# Design review: a minibinder for a CoA-binding protein

The target is a CoA-binding protein from Desulfuromonadia.

Target sequence: MSVDAKVAQFLQSDVFAVAGASSNPDKFGNKIFKCYQQKGYQVIPIHPLEKEIEGVACVASVSDLPAEVVSISVVTPPAVTEKLVVRAAEKGIKNIWMQPGAESPAAVAFCRQQGINVIADGTCVLVRFGCRH

Starting binder sequence: MERVKIYEIKDFVIYRLSDGSYEIEFKNGKVLRITPEAAAKFPEDEEDFLMAVVWAYSDIILAGGEDLTVEPDKFPQ

Structure prediction before any mutation:
């Protein structure tokens, strides 16, 4: 499956989430989250330490996401990504987009084993959505 | 040793200590301690570091794990 096809499938979610979203405008997690907002997507920030990011209430973990969310962008260290994908599979997440720097070979293999559509080839949300950073 | 509360969240409180270490006190009474040496191996961004620690260990500790100390060689990569 081409990366274009994987992105098209990823975009078939009513609401999106960003794991590792940030309130700091200098961070990748902030830029990714704002990019979803700028494109008019409904997006939920996942962050265990912040109550609100860019005007949207955070959920602390993937397990707390509403059922409408089936697609997650991941902006976390690889070891954290490895734990997140397990929780995502349990939650019924269908699509996971690991941003540059968040990829783990073990996490990718787990996603494939679970039938999760995984994007982890260096493709970036900012570039694909045409957002500035 | 003095400690400063830097985050207070529903399930835990995070303190920064004057020696460069951190303590996370969970609502179940368990404590995660991060040594100064372990903290020093992380990128300088404290928020990213603590987010990674919380997501790596909180499920284990809240599910009835014991107090834990994160040493330099045990931190998730």
């Amino acid at each position: 499956m081409s990366v274009d096809a994987k992105v098209a499938q990823f975009l078939q979610s009513d609401v999106f989430a960003v794991a590792g979203a940030s309130s700091n405008p200098d961070k990748f997690g902030n830029k990714i989250f704002k990019c979803y907002q700028q494109k008019g997507y409904q997006v939920i920030p996942i962050h265990p330490l912040e109550k609100e990011i860019e005007g949207v209430a955070c959920v602390a973990s993937v397990s707390d996401l509403p059922a409408e969310v089936v697609s997650i962008s991941v902006v976390t260290p690889p070891a954290v990504t490895e734990k997140l994908v397990v929780r995502a599979a349990e939650k019924g997440i269908k699509n996971i987009w690991m941003q540059p720097g968040a990829e783990s070979p073990a996490a990718v293999a787990f996603c494939r084993q679970q039938g999760i559509n995984v994007i982890a080839d260096g493709t970036c949300v900012l570039v694909r959505f045409g957002c500035r950073h | 040793m003095e400690r400063v509360k830097i985050y207070e969240i529903k399930d835990f409180v995070i303190y920064r200590l004057s020696d460069g270490s951190y303590e996370i006190e969970f609502k179940n009474g368990k404590v995660l301690r991060i040594t100064p040496e372990a903290a020093a191996k992380f990128p300088e961004d404290e928020e990213d570091f603590l987010m990674a620690v919380v997501w790596a260990y909180s499920d284990i500790i809240l599910a009835g794990g014991e107090d834990l100390t994160v040493e330099p060689d045990k931190f998730p990569q």

All structures and binding effects described here are computed predictions, not measurements.

## The binder's second helix

The first candidate changes binder Trp55 to Met. The tryptophan lies against target Ile46, His47, Pro48, Thr76, Val80 and Leu84, and hydrogen-bonds to the backbone of target Ala60. Carrying this edit, the design is predicted to bind more strongly than the start, and becomes the running best. Met55 keeps target Pro48, Thr76 and Val80. Binder Ala56 reaches target Lys83, while binder Glu47 trades its polar bonds with target Lys27 and His47 for contact with Glu50. A slimmer, flexible side chain may let the helix settle better.

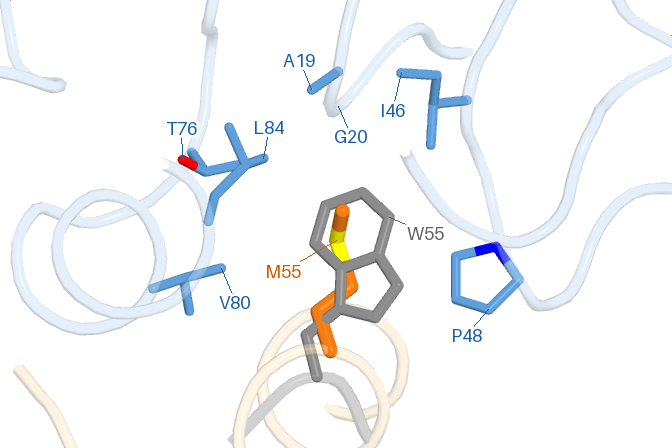
Trp55 to Met near target Pro48, Thr76 and Val80, with the old side chain gray, the new one orange and target residues blue. These views use one predicted model apiece and draw its polar contacts as dashes; a bond that most other predictions lack is treated as absent in the text.

Next comes Leu50 to Gln, at a binder position that only grazes target Leu49. Modelled in complex with the target, this variant is seemingly a far weaker binder. No reliable pose emerges. With so little direct contact, the leucine may matter for the binder's own packing, which a polar amide could disturb.

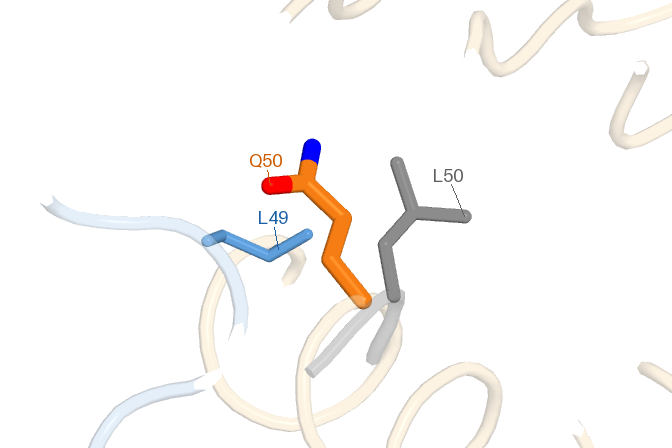
Leu50 to Gln beside target Leu49.

Asp45 to Glu and Glu47 to Ser come together. Binder Asp45 forms a salt bridge with target Lys27, and Glu47 rests against target His47 and the like-charged Glu50. The predicted interface after these edits is less stable. Glu45 merely brushes target Asn24, and Ser47 target Leu49, though binder Asp59 gains target Arg87. The lost contacts may outweigh any relief of charge repulsion.

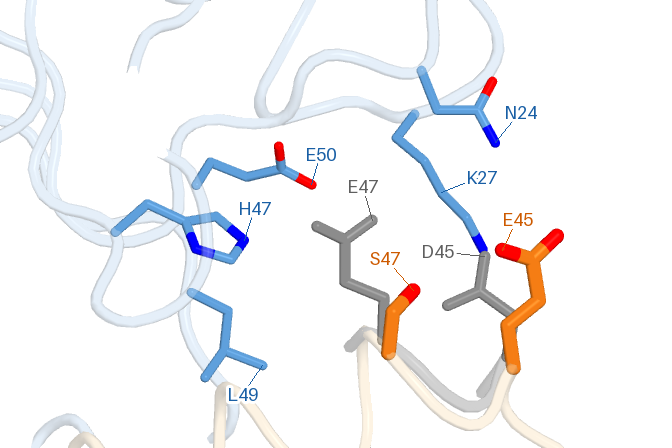
Asp45 to Glu and Glu47 to Ser, with target Asn24, Lys27, His47 and Glu50.

Leu50 to Phe puts a ring where the binder lightly touches target Leu49. With this edit, the binder is expected to be much weaker than the running best. It cannot be placed with confidence. Hydrophobicity alone appears insufficient here, so leucine's shape probably matters too.

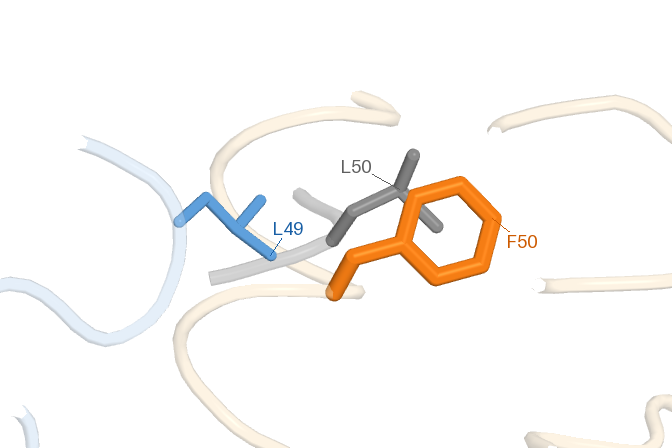
Leu50 to Phe beside target Leu49.

## The strands around target Leu49

This candidate combines Ile9 to Met, Phe12 to Tyr and Leu50 to Val. Binder Ile9 and Phe12 press on target Leu49 from the first two strands, while Leu50 skims it. The modelled variant appears to bind far more weakly. Its pose is uncertain. Replacing Leu50 could suffice to explain this, so the strand edits cannot be judged separately.

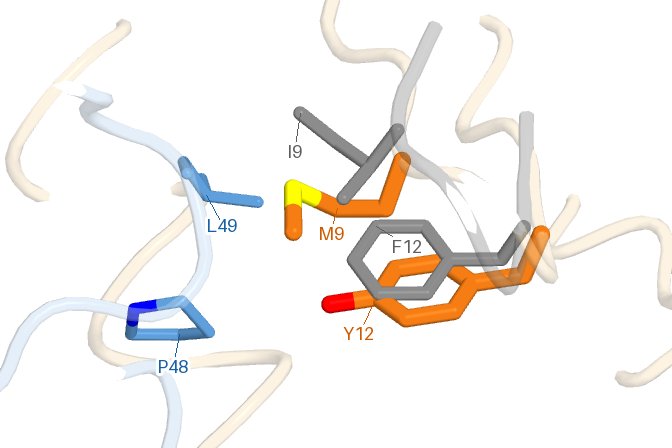
Ile9 to Met and Phe12 to Tyr, overlaid on the earlier pose near target Pro48 and Leu49.

Phe12 to Tyr is then paired with Leu50 to Trp, altering one firm and one marginal contact with target Leu49. The computed interface is much less stable. No dependable placement results. Every Leu50 replacement so far shares this fate, suggesting a closely fitted site, although the tyrosine may contribute.

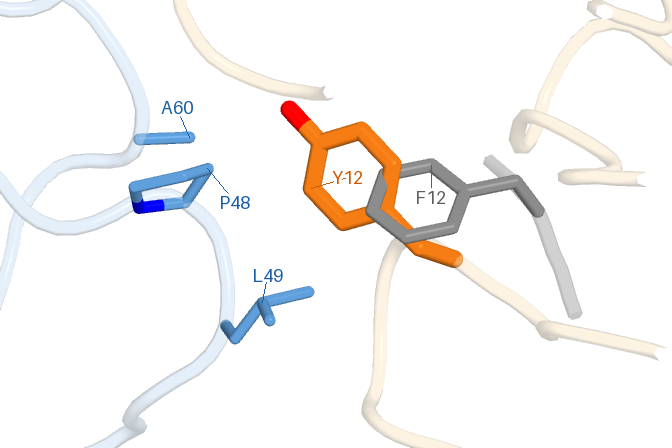
Phe12 to Tyr near target Pro48, Leu49 and Ala60.

Ile9 to Tyr comes with Phe42 to Leu. Binder Ile9 touches target Leu49, whereas Phe42, in a loop, has no lasting target contact. Carrying both, the binder is predicted to be far weaker than the running best. There is no trustworthy pose to inspect. The tyrosine might crowd the interface, or losing Phe42 might loosen the binder's fold.

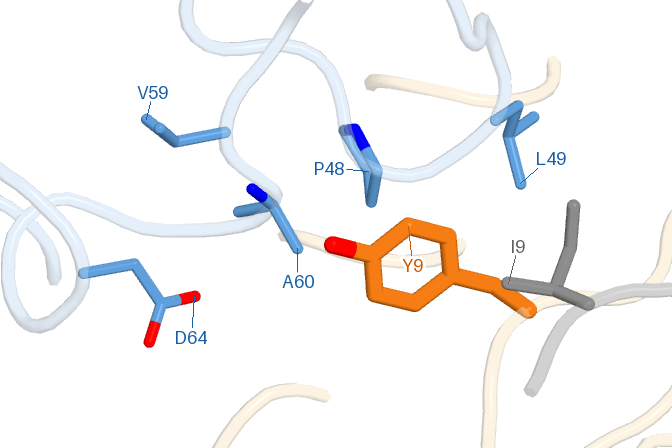
Ile9 to Tyr, overlaid on the earlier pose near target Leu49, Val59 and Ala60.

## Along the helix face and its flanks

The next candidate carries Asp45 to Glu, Glu47 to Gln and Met55 to Ala. On the target, the aspartate pairs with Lys27, the glutamate meets His47 and Glu50, and the methionine covers Pro48, Thr76 and Val80. In the modelled complex, this seems a much weaker binder. Its position is unresolved. Alanine removes most of a hydrophobic contact, a plausible cost that cannot be separated from the other edits.

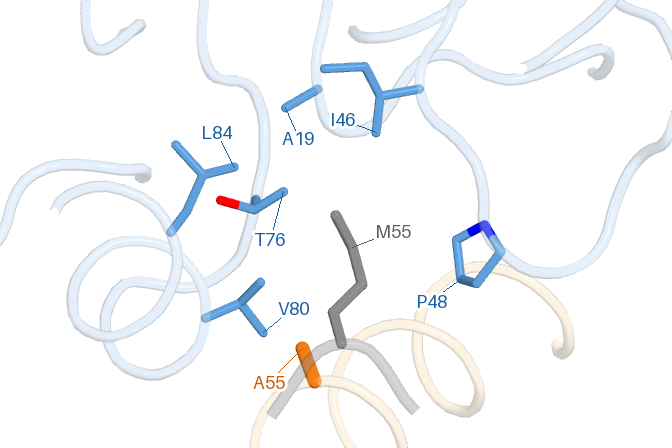
Met55 to Ala near target Pro48, Thr76 and Val80.

Met51 to Ala and Ala56 to Leu redistribute bulk along the binder's helix. Met51 lies against target Gly20, His47 and Pro48, and Ala56 against target Lys83. The interface after these edits is predicted to be more stable, and both join the running best. Ala51 fits against target Pro48 and Leu49. Leu56 covers target Ala79 and Val80, and its backbone hydrogen-bonds to target Lys83, which also gains a salt bridge with binder Asp59. Together, the edits may seat the helix closer and extend its hydrophobic face.

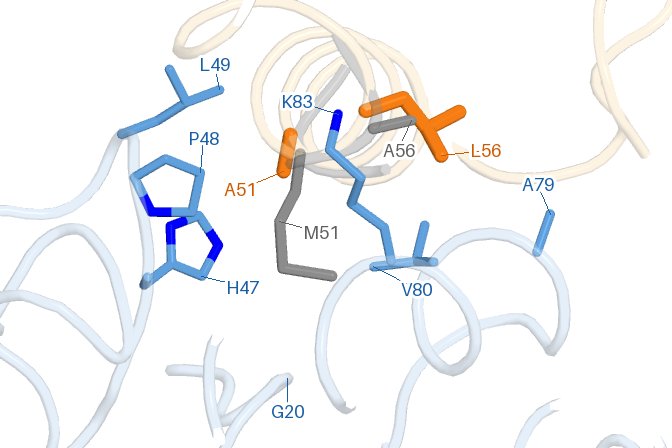
Met51 to Ala and Ala56 to Leu, with target Pro48, Leu49, Ala79, Val80 and Lys83.

Ile14 to Val accompanies Asp59 to Asn. Binder Ile14, on the second strand, just reaches target Leu49, while Asp59 forms salt bridges with target Lys83 and Arg87. So edited, the binder is expected to be far weaker than the running best. No convincing pose is found. Neutralizing the partner of two basic residues is a likely cause, though valine could also impair strand packing.

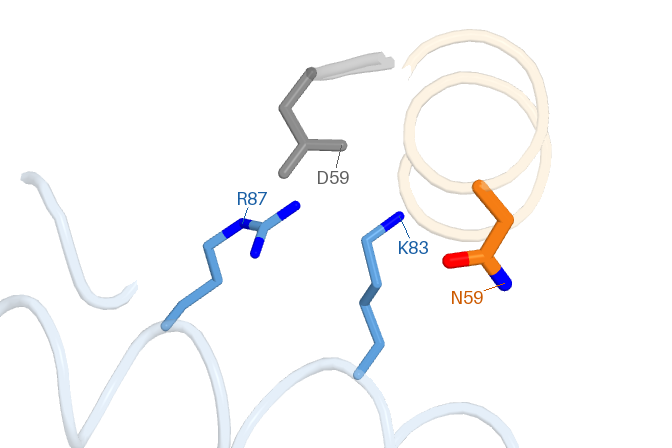
Asp59 to Asn, overlaid on the earlier pose beside target Lys83 and Arg87.

Phe12 to Leu and Asp48 to Gln alter, respectively, a contact with target Leu49 and a salt bridge with target Lys27. Modelled with the target, the variant seemingly binds more weakly. Both new side chains hardly reach those partners. Some neighboring contacts form, but binder Ala51 loses target Leu49 and binder Asp59 loses its bridge to target Lys83. Either the missing ring or the missing charge could be responsible.

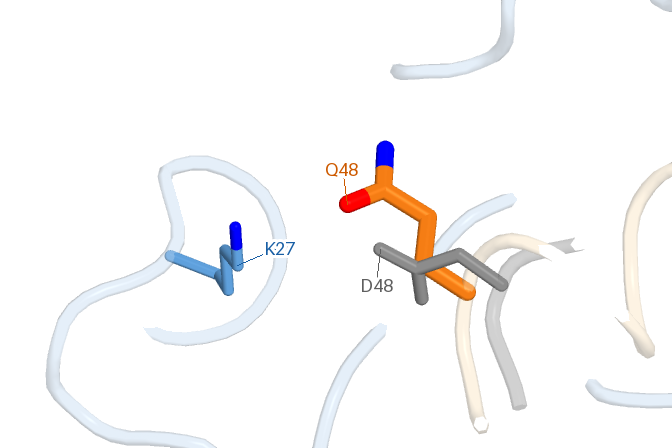
Asp48 to Gln beside target Lys27.

Ala52 to Asp changes a binder helix residue in faint contact with target Val80. The computed interface is less stable. Asp52 lies against target Pro77 and Val80, and binder Ile14, Asp45 and Asp48 gain interactions with target Leu49, Asn24 and Ser22, respectively. These gains do not explain the result. Shielding a charge from water beside nonpolar residues may carry a cost.

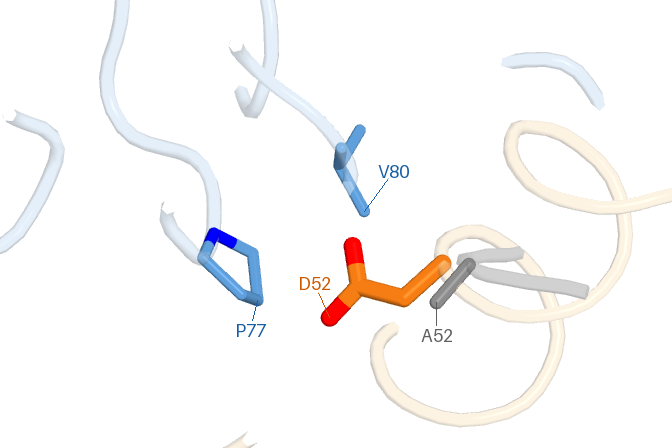
Ala52 to Asp beside target Pro77 and Val80.

Ile9 to Val is tried with Ala51 to Leu. Both original binder residues touch target Leu49, and Ala51 also meets target Pro48. With this pair, the binder is predicted to be much weaker than the running best. Val9 scarcely reaches the target, Leu51 lies on target His47 and Pro48, and binder Glu47 loses its packing, although Met55 gains target Thr76. Bulk at position 51 may wedge the helix outward while valine loosens the strand contact.

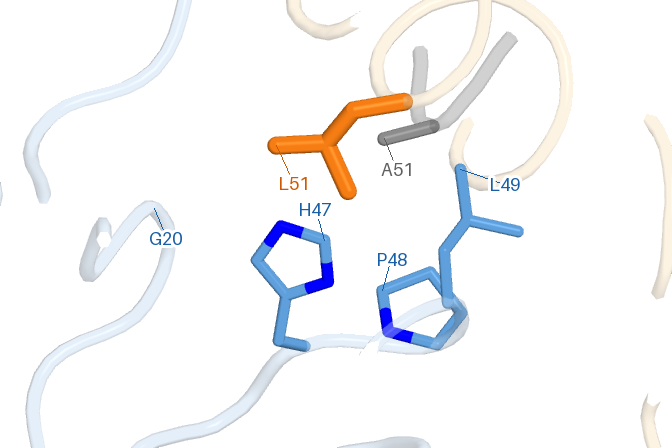
Ala51 to Leu near target His47, Pro48 and Leu49.

## The polar rim and its surroundings

Tyr7 to Asn comes with Asp45 to Glu. Binder Tyr7, on the first strand, leans on target Leu49, and Asp45 pairs with target Lys27. The modelled variant looks like a weaker binder. Asn7 hydrogen-bonds to the backbone of target Leu49, while Glu45 only brushes target Asn24 and Lys27. New packing by binder Ile9 and Ile14 apparently fails to repay the lost ring and salt bridge.

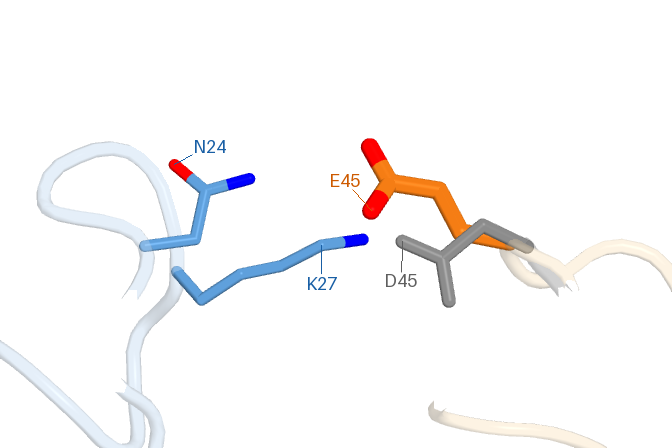
Asp45 to Glu near target Asn24 and Lys27.

Asp48 to Tyr and Met55 to Asp replace a salt-bridge partner of target Lys27 and a side chain covering target Pro48 and Val80. The predicted interface is far less stable. The binder shifts, leaving Tyr48 grazing target Gly20 and Thr76, and Asp55 without a consistent partner. Both edits probably mismatch their surroundings, removing charge near a lysine and adding it at a hydrophobic patch.

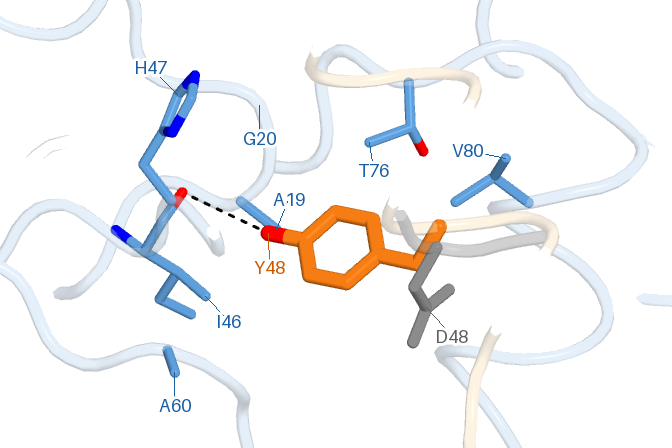
Asp48 to Tyr near target Gly20, His47 and Thr76, with the old binder overlaid on the new pose.

Another candidate combines Ile9 to Lys, Glu47 to Gly and Ala52 to Asp. Binder Ile9 touches target Leu49, Glu47 sits against target His47 and Glu50, and Ala52 skims target Val80. Carrying all three, the binder is expected to be stronger than the running best, which it replaces. Lys9 keeps the contact with target Leu49 and hydrogen-bonds to its backbone, Gly47 makes little contact, and Asp52 meets target Pro77 and Val80. Binder Asp48 gains hydrogen bonds to target Ser22 and His47, and Ile14 gains target Leu49, though Asp45 loses its salt bridge. Since Asp52 alone is unfavorable, the benefit presumably depends on one or both companions, perhaps through the new backbone bond or reduced repulsion from target Glu50.

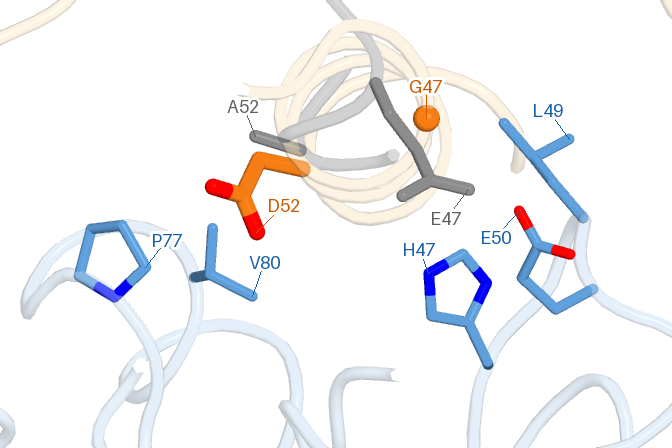
Glu47 to Gly and Ala52 to Asp, with target His47, Glu50, Pro77 and Val80.

Ala38 to Leu, in the binder's first helix, and Lys74 to Asn, in a loop, change residues with no persistent target contact. Modelled in complex, this variant is seemingly a stronger binder, and both edits are kept. Neither new residue engages the target. Binder Asp45 gains contact with target Lys27, and Met55 loses target Leu84. The contacts offer no clear explanation.

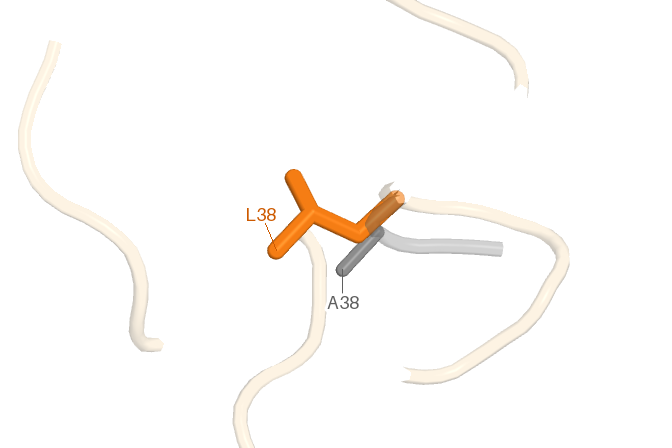
Ala38 to Leu, with no target residue near enough to draw.

Asp48 to Ser shortens a binder side chain that hydrogen-bonds to target Ser22 and His47 and forms a salt bridge with Lys27. The interface after this edit is computed to be less stable. Ser48 hardly reaches target Ser22 and Lys27, binder Asp45 loses its hydrogen bond to target Asn24, and Ala51 loses target Leu49. A small neutral hydroxyl probably cannot sustain the carboxylate's network.

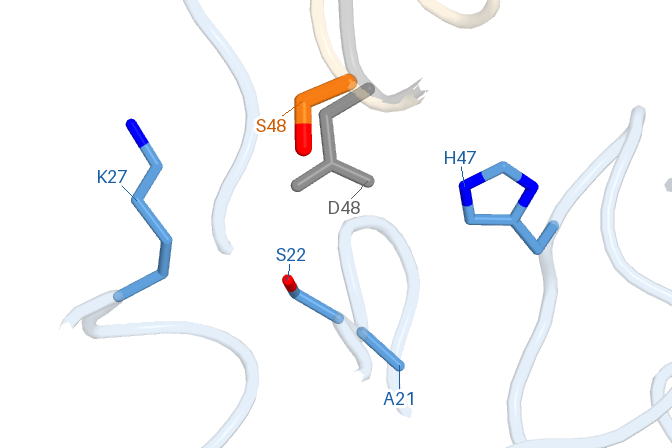
Asp48 to Ser near target Ser22, Lys27 and His47.

## The whole interface

The best design overall carries Ile9 to Lys, Ala38 to Leu, Glu47 to Gly, Met51 to Ala, Ala52 to Asp, Trp55 to Met, Ala56 to Leu and Lys74 to Asn. It is predicted to bind far better than the start, with a confidently modelled interface.

Final binder sequence: MERVKIYEKKDFVIYRLSDGSYEIEFKNGKVLRITPELAAKFPEDEGDFLADVVMLYSDIILAGGEDLTVEPDNFPQ

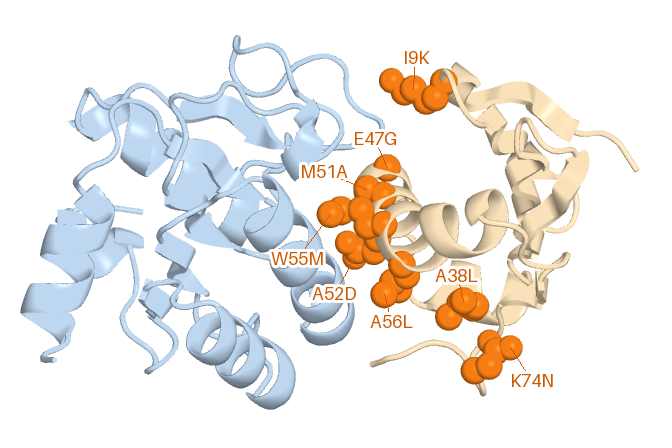
The final complex, with the target pale blue, the binder pale orange and side chains that differ from the start as orange spheres.

The predictions favor surrounding target Leu49 with binder Tyr7, Lys9, Phe12 and Ile14, which offer rings or aliphatic chains. Along the helix, they favor a small Ala51 and hydrophobic Val54 against target Pro48, methionine over tryptophan at 55, and Leu56 over target Ala79 and Val80. Acidic binder residues flank this patch: Asp48 engages target Ser22, His47 and Lys27, supported by Asp45 at target Asn24, and Asp59 pairs with target Lys83 and Arg87.

They disfavor replacing binder Leu50, despite its slight contact, or removing the charge at 48. Asp52 is favored only in the company of Lys9 and Gly47. Bulk at 51, alanine or aspartate at 55, glutamate at 45, asparagine at 59 and replacements of Phe12 also look best avoided, though that evidence comes only from combined edits.